Minibinder design against a Segniliparus barstar domain protein

The target is a barstar (barnase inhibitor) domain-containing protein from Segniliparus.

Target sequence: MSEATREGSAFEILVGEPGHFDSSASLLAAEGNIVRFIRGHKAPTKAALLDEFAAALQFPFSFGHNWDALSDSLADLDWLGVAFGYYIVIWDADKFLAAEPEALETFVKIVQDANLTWANSQRKPFKVVLQVSQDKAEQVKAAWARVAGPIPAAAHDTGWD

Starting binder sequence: SKRKRREEQKALAKEIEEFLEKLEEEDDEDEALEEILEFLKKHKDFPIAKKSLEFYENQYELAEEQGEFNEEKIAEITKAPINALSNFIKYYR

The two are predicted to dock like this:
């Protein structure tokens, strides 16, 4: 098992109930990051995912509602302002794309490309944090690892205390 | 002690608030930048100030390497530390 490091991964997993992470998100913001939330239960399909991202990240009205548009938008984010880094937290990650699991590989590639783009062009972290309850954690880790590789746990010093 | 650290962060938040109010009175962008950097250096023992300085230095170096160094880029680089300080105030109020 190669130890996936948080520096080298576009994804992290956070096991626990959503309410336990409000202070973690506030601390990330207090450290100069932009934090946005995706409600996994509202994004069971590609179409719903695109709507949820557009709303949560305040995509411009011209957003094309397709994978290419999502890819372009995640590599840009100018309208959100300038930040040290970007964190997208997906609540209930076990429900995210659950009605359209074949779409997960494409989403993962888009996030991985955005992560590299921000690191290489601007030296900024861009991370997707997968929040999942304890009873679903192994299921989510397994499903996402098949397409993303090993997913490290979110560190306590990313703001959870 | 954790209580002492929390009290120190609340005191810093108060200093940041006063600093940001004074900064709004500064019309000269170059002078405002110098004041921001001096404030951050004064408080470099706090993680927020250290991270803000590191961010500024990294982005400054990147802008030079990319040939994009200009007033608009400097203003952009400066916005993130200001936003971070504002968020710090909200968290530790």
């Amino acid at each position: 098992m190669s130890e996936a490091t948080r520096e080298g991964s576009a994804f992290e997993i956070l096991v626990g109930e959503p309410g336990h992470f409000d202070s973690s998100a506030s601390l990330l913001a207090a450290e100069g990051n932009i934090v946005r939330f995706i409600r996994g239960h509202k994004a069971p399909t590609k179409a719903a995912l695109l709507d949820e991202f557009a709303a949560a990240l305040q995509f411009p009205f011209s957003f094309g509602h397709n994978w290419d548009a999502l890819s372009d938008s995640l590599a840009d984010l100018d309208w959100l302002g300038v930040a040290f880094g970007y964190y997208i937290v997906i609540w209930d990650a076990d429900k995210f794309l659950a009605a359209e699991p074949e779409a997960l590989e494409t989403f993962v590639k888009i996030v991985q490309d955005a992560n590299l783009t921000w690191a290489n062009s601007q030296r900024k972290p861009f991370k997707v944090v997968l929040q999942v309850s304890q009873d679903k954690a192994e299921q989510v880790k397994a499903a996402w690892a098949r397409v993303a590789g090993p997913i490290p746990a979110a560190a306590h010093d990313t703001g959870w205390d | 002690s954790k209580r002492k650290r929390r009290e120190e962060q609340k005191a810093l938040a108060k200093e940041i608030e006063e600093f940001l109010e004074k900064l709004e009175e500064e019309d000269d962008e170059d002078e405002a930048l110098e004041e921001i950097l001096e404030f951050l250096k004064k408080h470099k023992d706090f993680p927020i100030a250290k991270k803000s300085l590191e961010f500024y230095e990294n982005q400054y170096e990147l802008a030079e390497e990319q040939g994009e160094f200009n007033e608009e880029k400097i203003a952009e680089i400066t916005k993130a530390p200001i936003n971070a300080l504002s968020n710090f105030i909200k968290y530790y109020r």

All structures and outcomes here are computed predictions, judged at the binding interface, rather than measurements.

Round 1 makes the binder mutations F55R+A84E and scores far below the starting design, which remains the incumbent. F55 in helix 3 and A84 in helix 4 both rest against target F84, and F55 also meets target K124. The mutant cannot be placed reliably on the target, plausibly because two charges now surround a nonpolar ring.

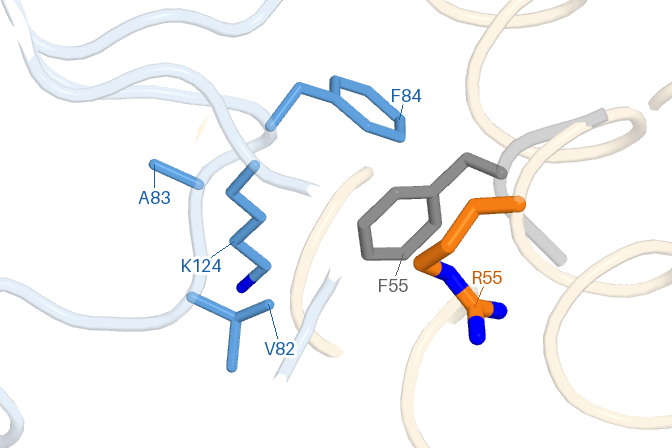
F55R near target V82, A83, F84 and K124, with the old side chain gray, the new one orange and target residues blue. Here and below, any dashes link polar atoms that lie close in one sampled model; only those that persist from model to model count as bonds in the text.

Round 2 tries E65A+A80L, which is expected to be a much weaker binder. In the incumbent, E65 forms a salt bridge with target R123, and A80 lies against target V82, A83 and F84. No dependable complex is predicted for the mutant. The missing charge, crowding by leucine or both could be responsible.

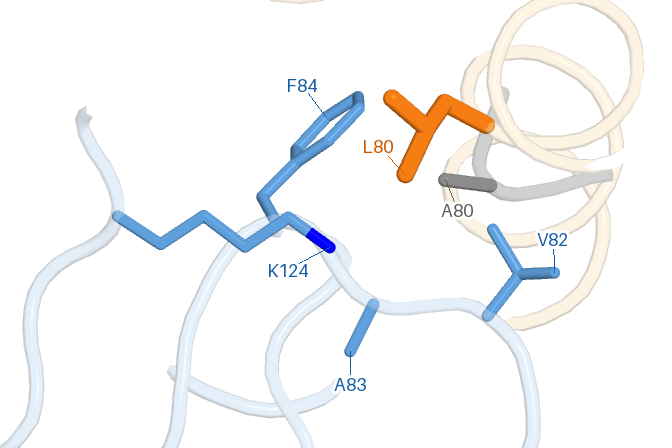
A80L beside target V82, A83, F84 and K124.

In round 3, A80G+Y91V scores above the starting design and becomes the incumbent. Both helix 4 residues shrink: G80 only grazes target V82 and F84, while V91 keeps target A30 but gives up S26 and L27. Elsewhere, binder S52, N58 and K79 gain contacts with target F84, R123 and V82, respectively. Binder K51 loses its salt bridge to target E31, and binder F55 leaves target K124. Less bulk may let the helices settle differently, though neither mutation can be credited alone.

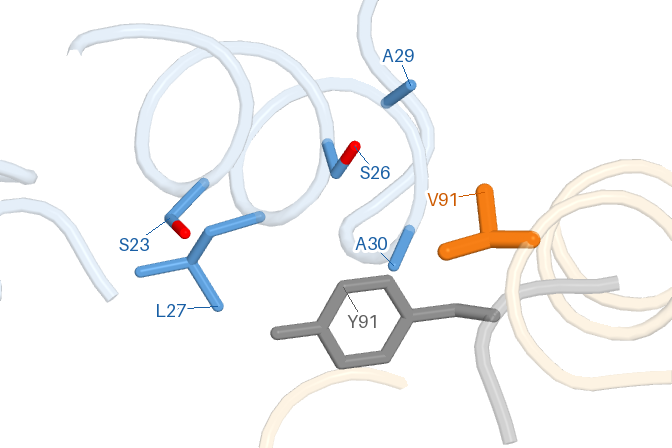
Y91V with target S23, S26, L27, A29 and A30.

Round 4, F55E+L62K+E65R, scores far below the incumbent. These helix 3 positions had supplied contacts with target V82, F84, Q122 and R123, and the binding mode is now uncertain. Two hydrophobic side chains become charged, and an acidic partner of target R123 turns positive, any of which could disrupt the fit.

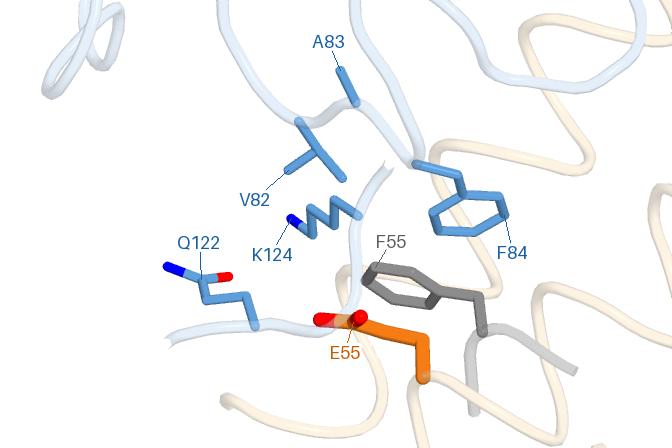
F55E with target V82, A83, F84, Q122 and K124.

Round 5 introduces E65I+Y92E, and a weaker binder is expected. The salt bridge from position 65 to target R123 gives way to a glancing contact, and E92 lacks the tyrosine's contact with target A30. Binder I48 reaches that alanine, but binder V91 leaves it and binder K79 leaves target V82. Both charge pairing and nonpolar coverage appear to suffer.

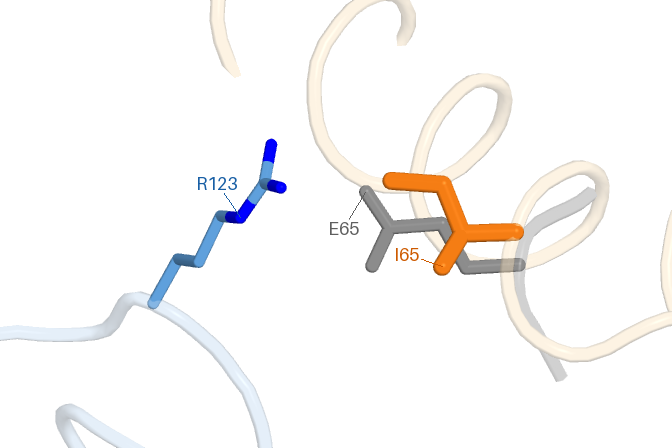
E65I next to target R123.

In round 6, N58D+S86T scores level with the incumbent and is not kept. D58 retains the asparagine's contact with target R123 and adds a salt bridge, while position 86 has no stable partner either way. Binder E61 and E65 already pair with that arginine, so a third acid may add little.

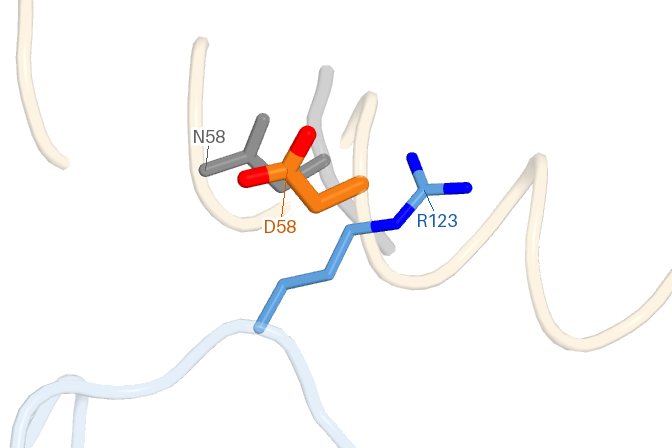
N58D next to target R123.

Round 7 tests N58H+K79W, which scores below the incumbent. H58 still lies against target R123, but W79 does not maintain the lysine's contact with target V82. The rigid indole may fit less well than a flexible chain, although the histidine could also carry a cost.

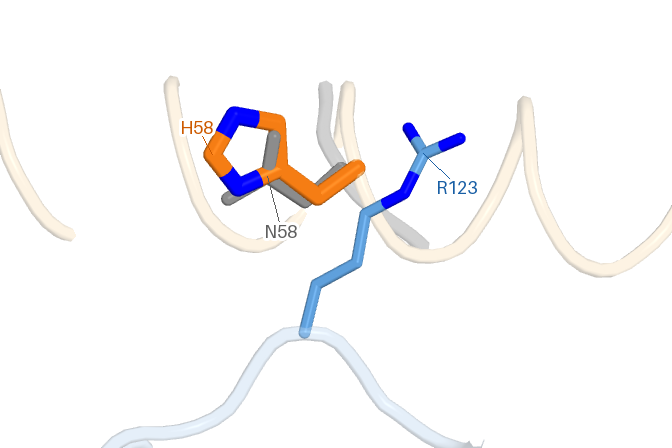
N58H alongside target R123.

With N83H+F88W, round 8 is expected to give a weaker binder. Both helix 4 positions keep their roles, with 83 hydrogen bonding to the backbone of target V82 and 88 touching target A30. Binder V91, however, loses its own contact with that alanine, which suggests that the larger side chains disturb how the helix sits.

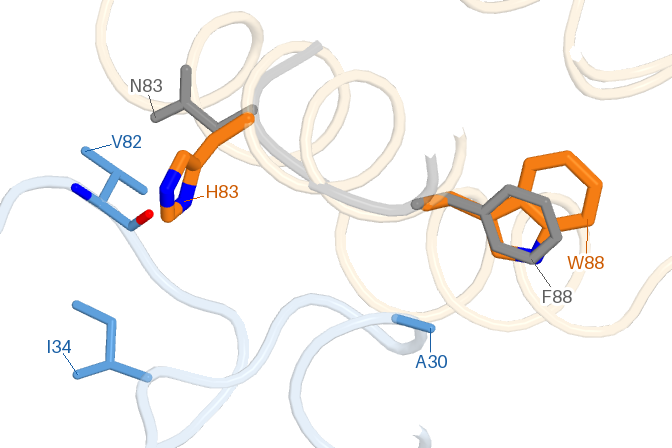
N83H+F88W with target A30, I34 and V82.

Round 9 combines F55L+N58Y+K79F and scores far below the incumbent. The original residues cover target V82, F84 and R123, and the mutant has no trustworthy placement to compare with them. The cause is unresolved, but simply offering hydrophobic side chains does not seem sufficient.

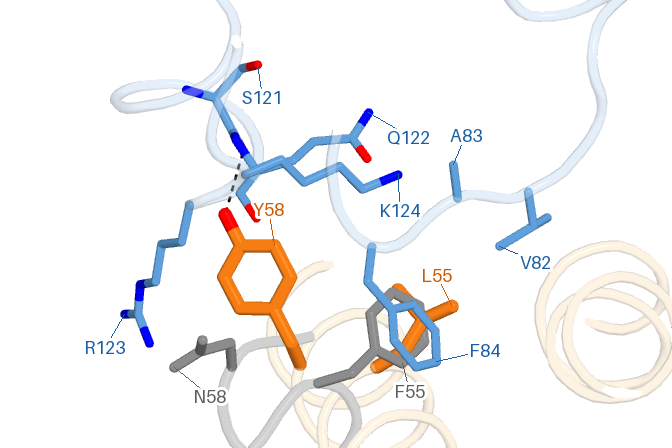
F55L+N58Y among target V82, A83, F84, S121, Q122, R123 and K124.

Round 10, E61Q+V91T, is expected to be a weaker binder. The salt bridge from position 61 to target R123 becomes a neutral hydrogen bond, and T91 loses the valine's contact with target A30. Binder N58 also leaves the arginine, while binder I48 picks up the alanine. Both replacements roughly preserve size, so lost charge or added polarity is the likelier explanation.

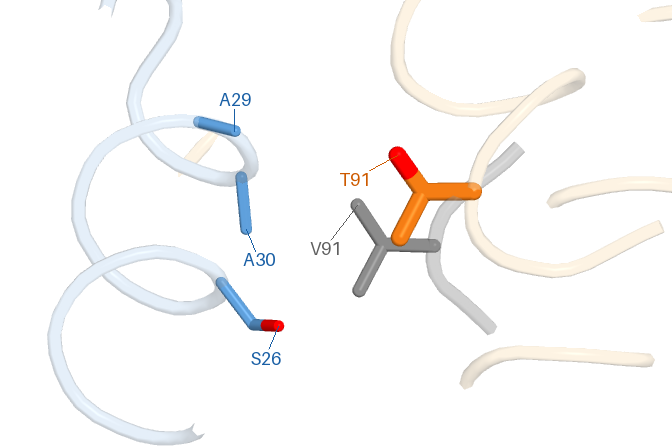
V91T near target S26, A29 and A30.

In round 11, F55W+L62I+F88K scores far below the incumbent. Beforehand, F55 meets target V82 and F84, L62 meets target Q122 and R123, and F88 meets target A30. Afterward, the prediction finds no convincing arrangement. A larger ring, altered branching and a charge at a nonpolar contact are all possible causes.

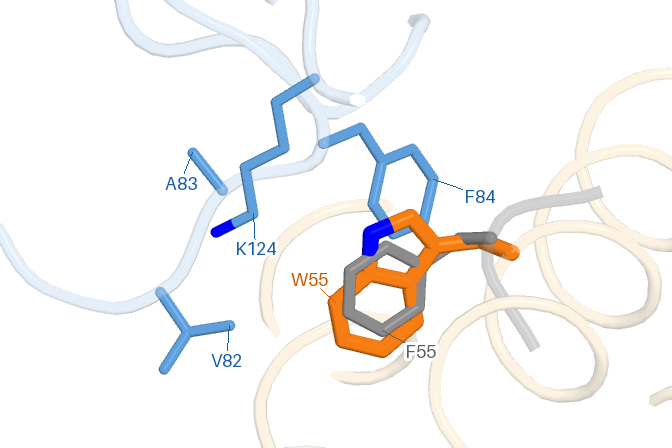
F55W with target V82, A83, F84 and K124.

Round 12 makes the single mutation K79E, which scores above the incumbent and is carried forward. Lysine and glutamate both lean on target V82 from helix 4, so the contacts do not explain the gain. The reversed charge may suit the local electrostatics while preserving a flexible carbon chain beside the valine.

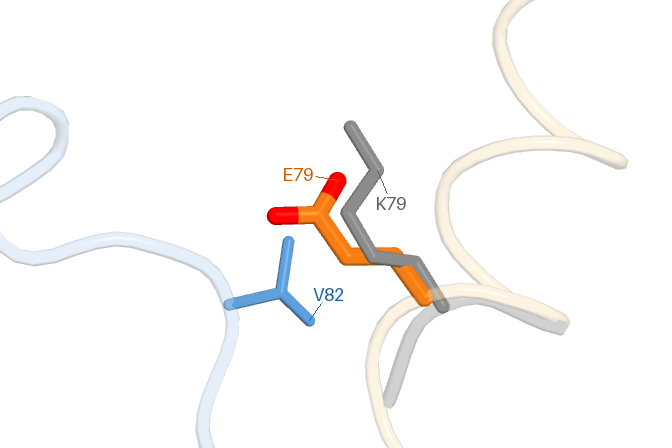
K79E beside target V82.

Round 13 tries R5E and scores about the same, leaving the incumbent in place. Neither side chain at this helix 1 position holds a lasting contact with the target, which probably explains the indifference to charge.

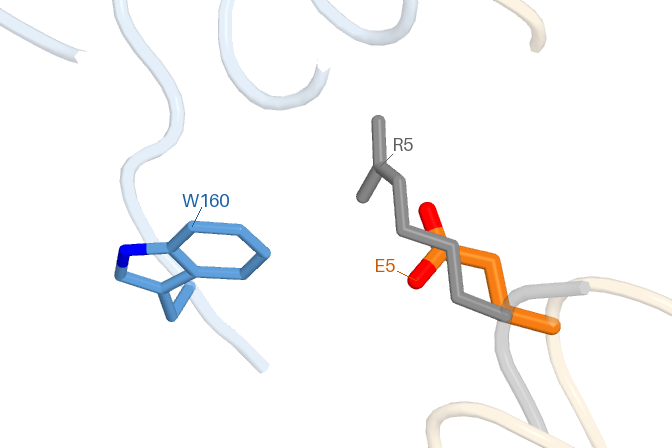
R5E shown with target W160.

Round 14 brings Q59S+G80L, expected to be a much weaker binder. In the incumbent, Q59 hydrogen bonds to the backbone of target Q122, and G80 skims target V82 and F84. The mutant's position on the target is poorly defined. Serine may be too short for the bond, and leucine at 80 may crowd the target loop, as suspected in round 2.

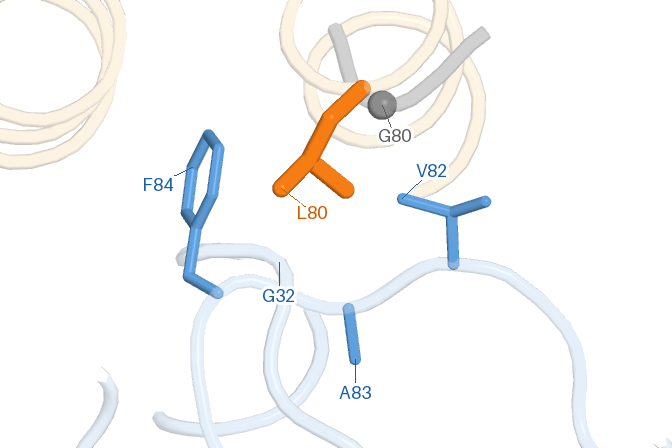
G80L with target G32, V82, A83 and F84.

In round 15, E7K+P47K+Q66R scores above the incumbent and replaces it. Where P47 only brushed target E31, K47 forms a salt bridge with it and a hydrogen bond to the backbone of target D157. Q66 had no steady partner, whereas R66 hydrogen bonds to the backbone of target N120 and S121. Position 7 stays out of contact, and binder K51 moves off target E31. The long basic side chains plausibly secure both ends of helix 3, though their separate contributions are unknown.

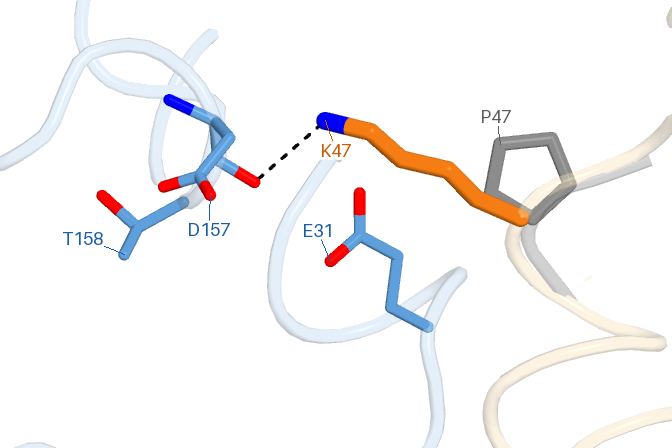
P47K near target E31, D157 and T158.

Round 16 tests K51L+P81L, which is expected to be a stronger binder and is kept. L51 retains the lysine's contact with target F84 and also reaches target E31. L81 sits against target F84, which the proline touched only lightly. Together the leucines probably enclose that ring more fully between helices 3 and 4.

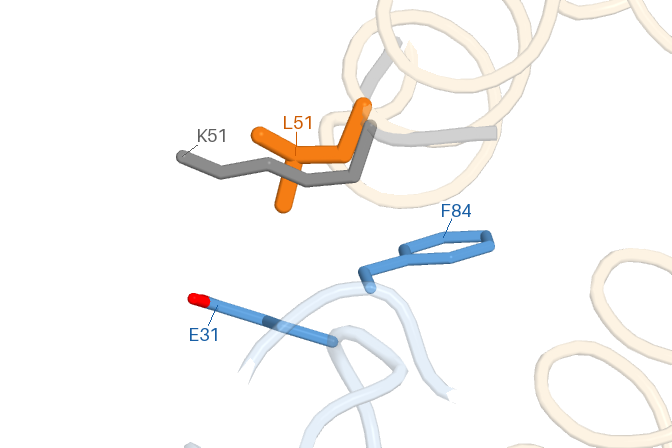
K51L with target E31 and F84.

The best design overall carries E7K+P47K+K51L+Q66R+K79E+A80G+P81L+Y91V. It scores far above the starting design, and its interface is predicted with confidence.

Final binder sequence: SKRKRRKEQKALAKEIEEFLEKLEEEDDEDEALEEILEFLKKHKDFKIAKLSLEFYENQYELAEERGEFNEEKIAEITEGLINALSNFIKVYR

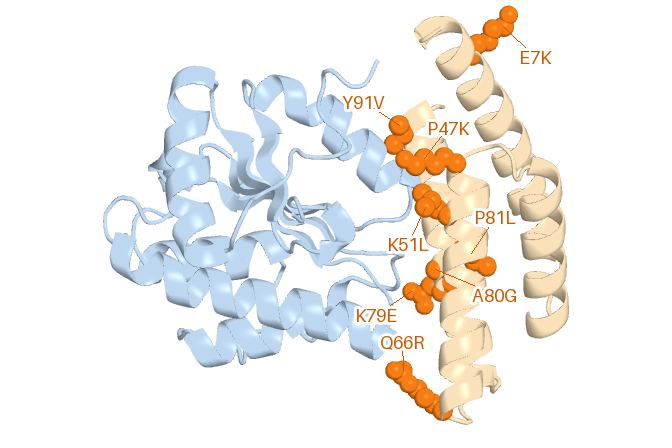
The final complex, with the target pale blue, the binder pale orange and side chains that differ from the start as orange spheres.

The predictions favor a largely nonpolar pocket around target F84, built from binder L51, S52, F55, L81 and A84, with a very small residue at 80. Beside it, target V82 takes contacts from binder E76 and E79 and a backbone hydrogen bond from binder N83. Around target R123, they favor acids at binder 61 and 65, supported by N58 and L62, while the long polar side chains of binder Q59 and R66 reach the neighboring target backbone. On the target helix, E31 pairs with a lysine at binder 47, and the S26, L27 and A30 patch is covered by binder V91 and Y92.

The predictions argue against leucine at binder 80, removing the acids at 61 or 65, aromatic residues at 79, and making 88, 91 or 92 more polar. Every variant that replaces binder F55 scores far lower, so phenylalanine is the safest choice there. Each of these cautions comes from combined mutations, so none isolates the cost of a single residue.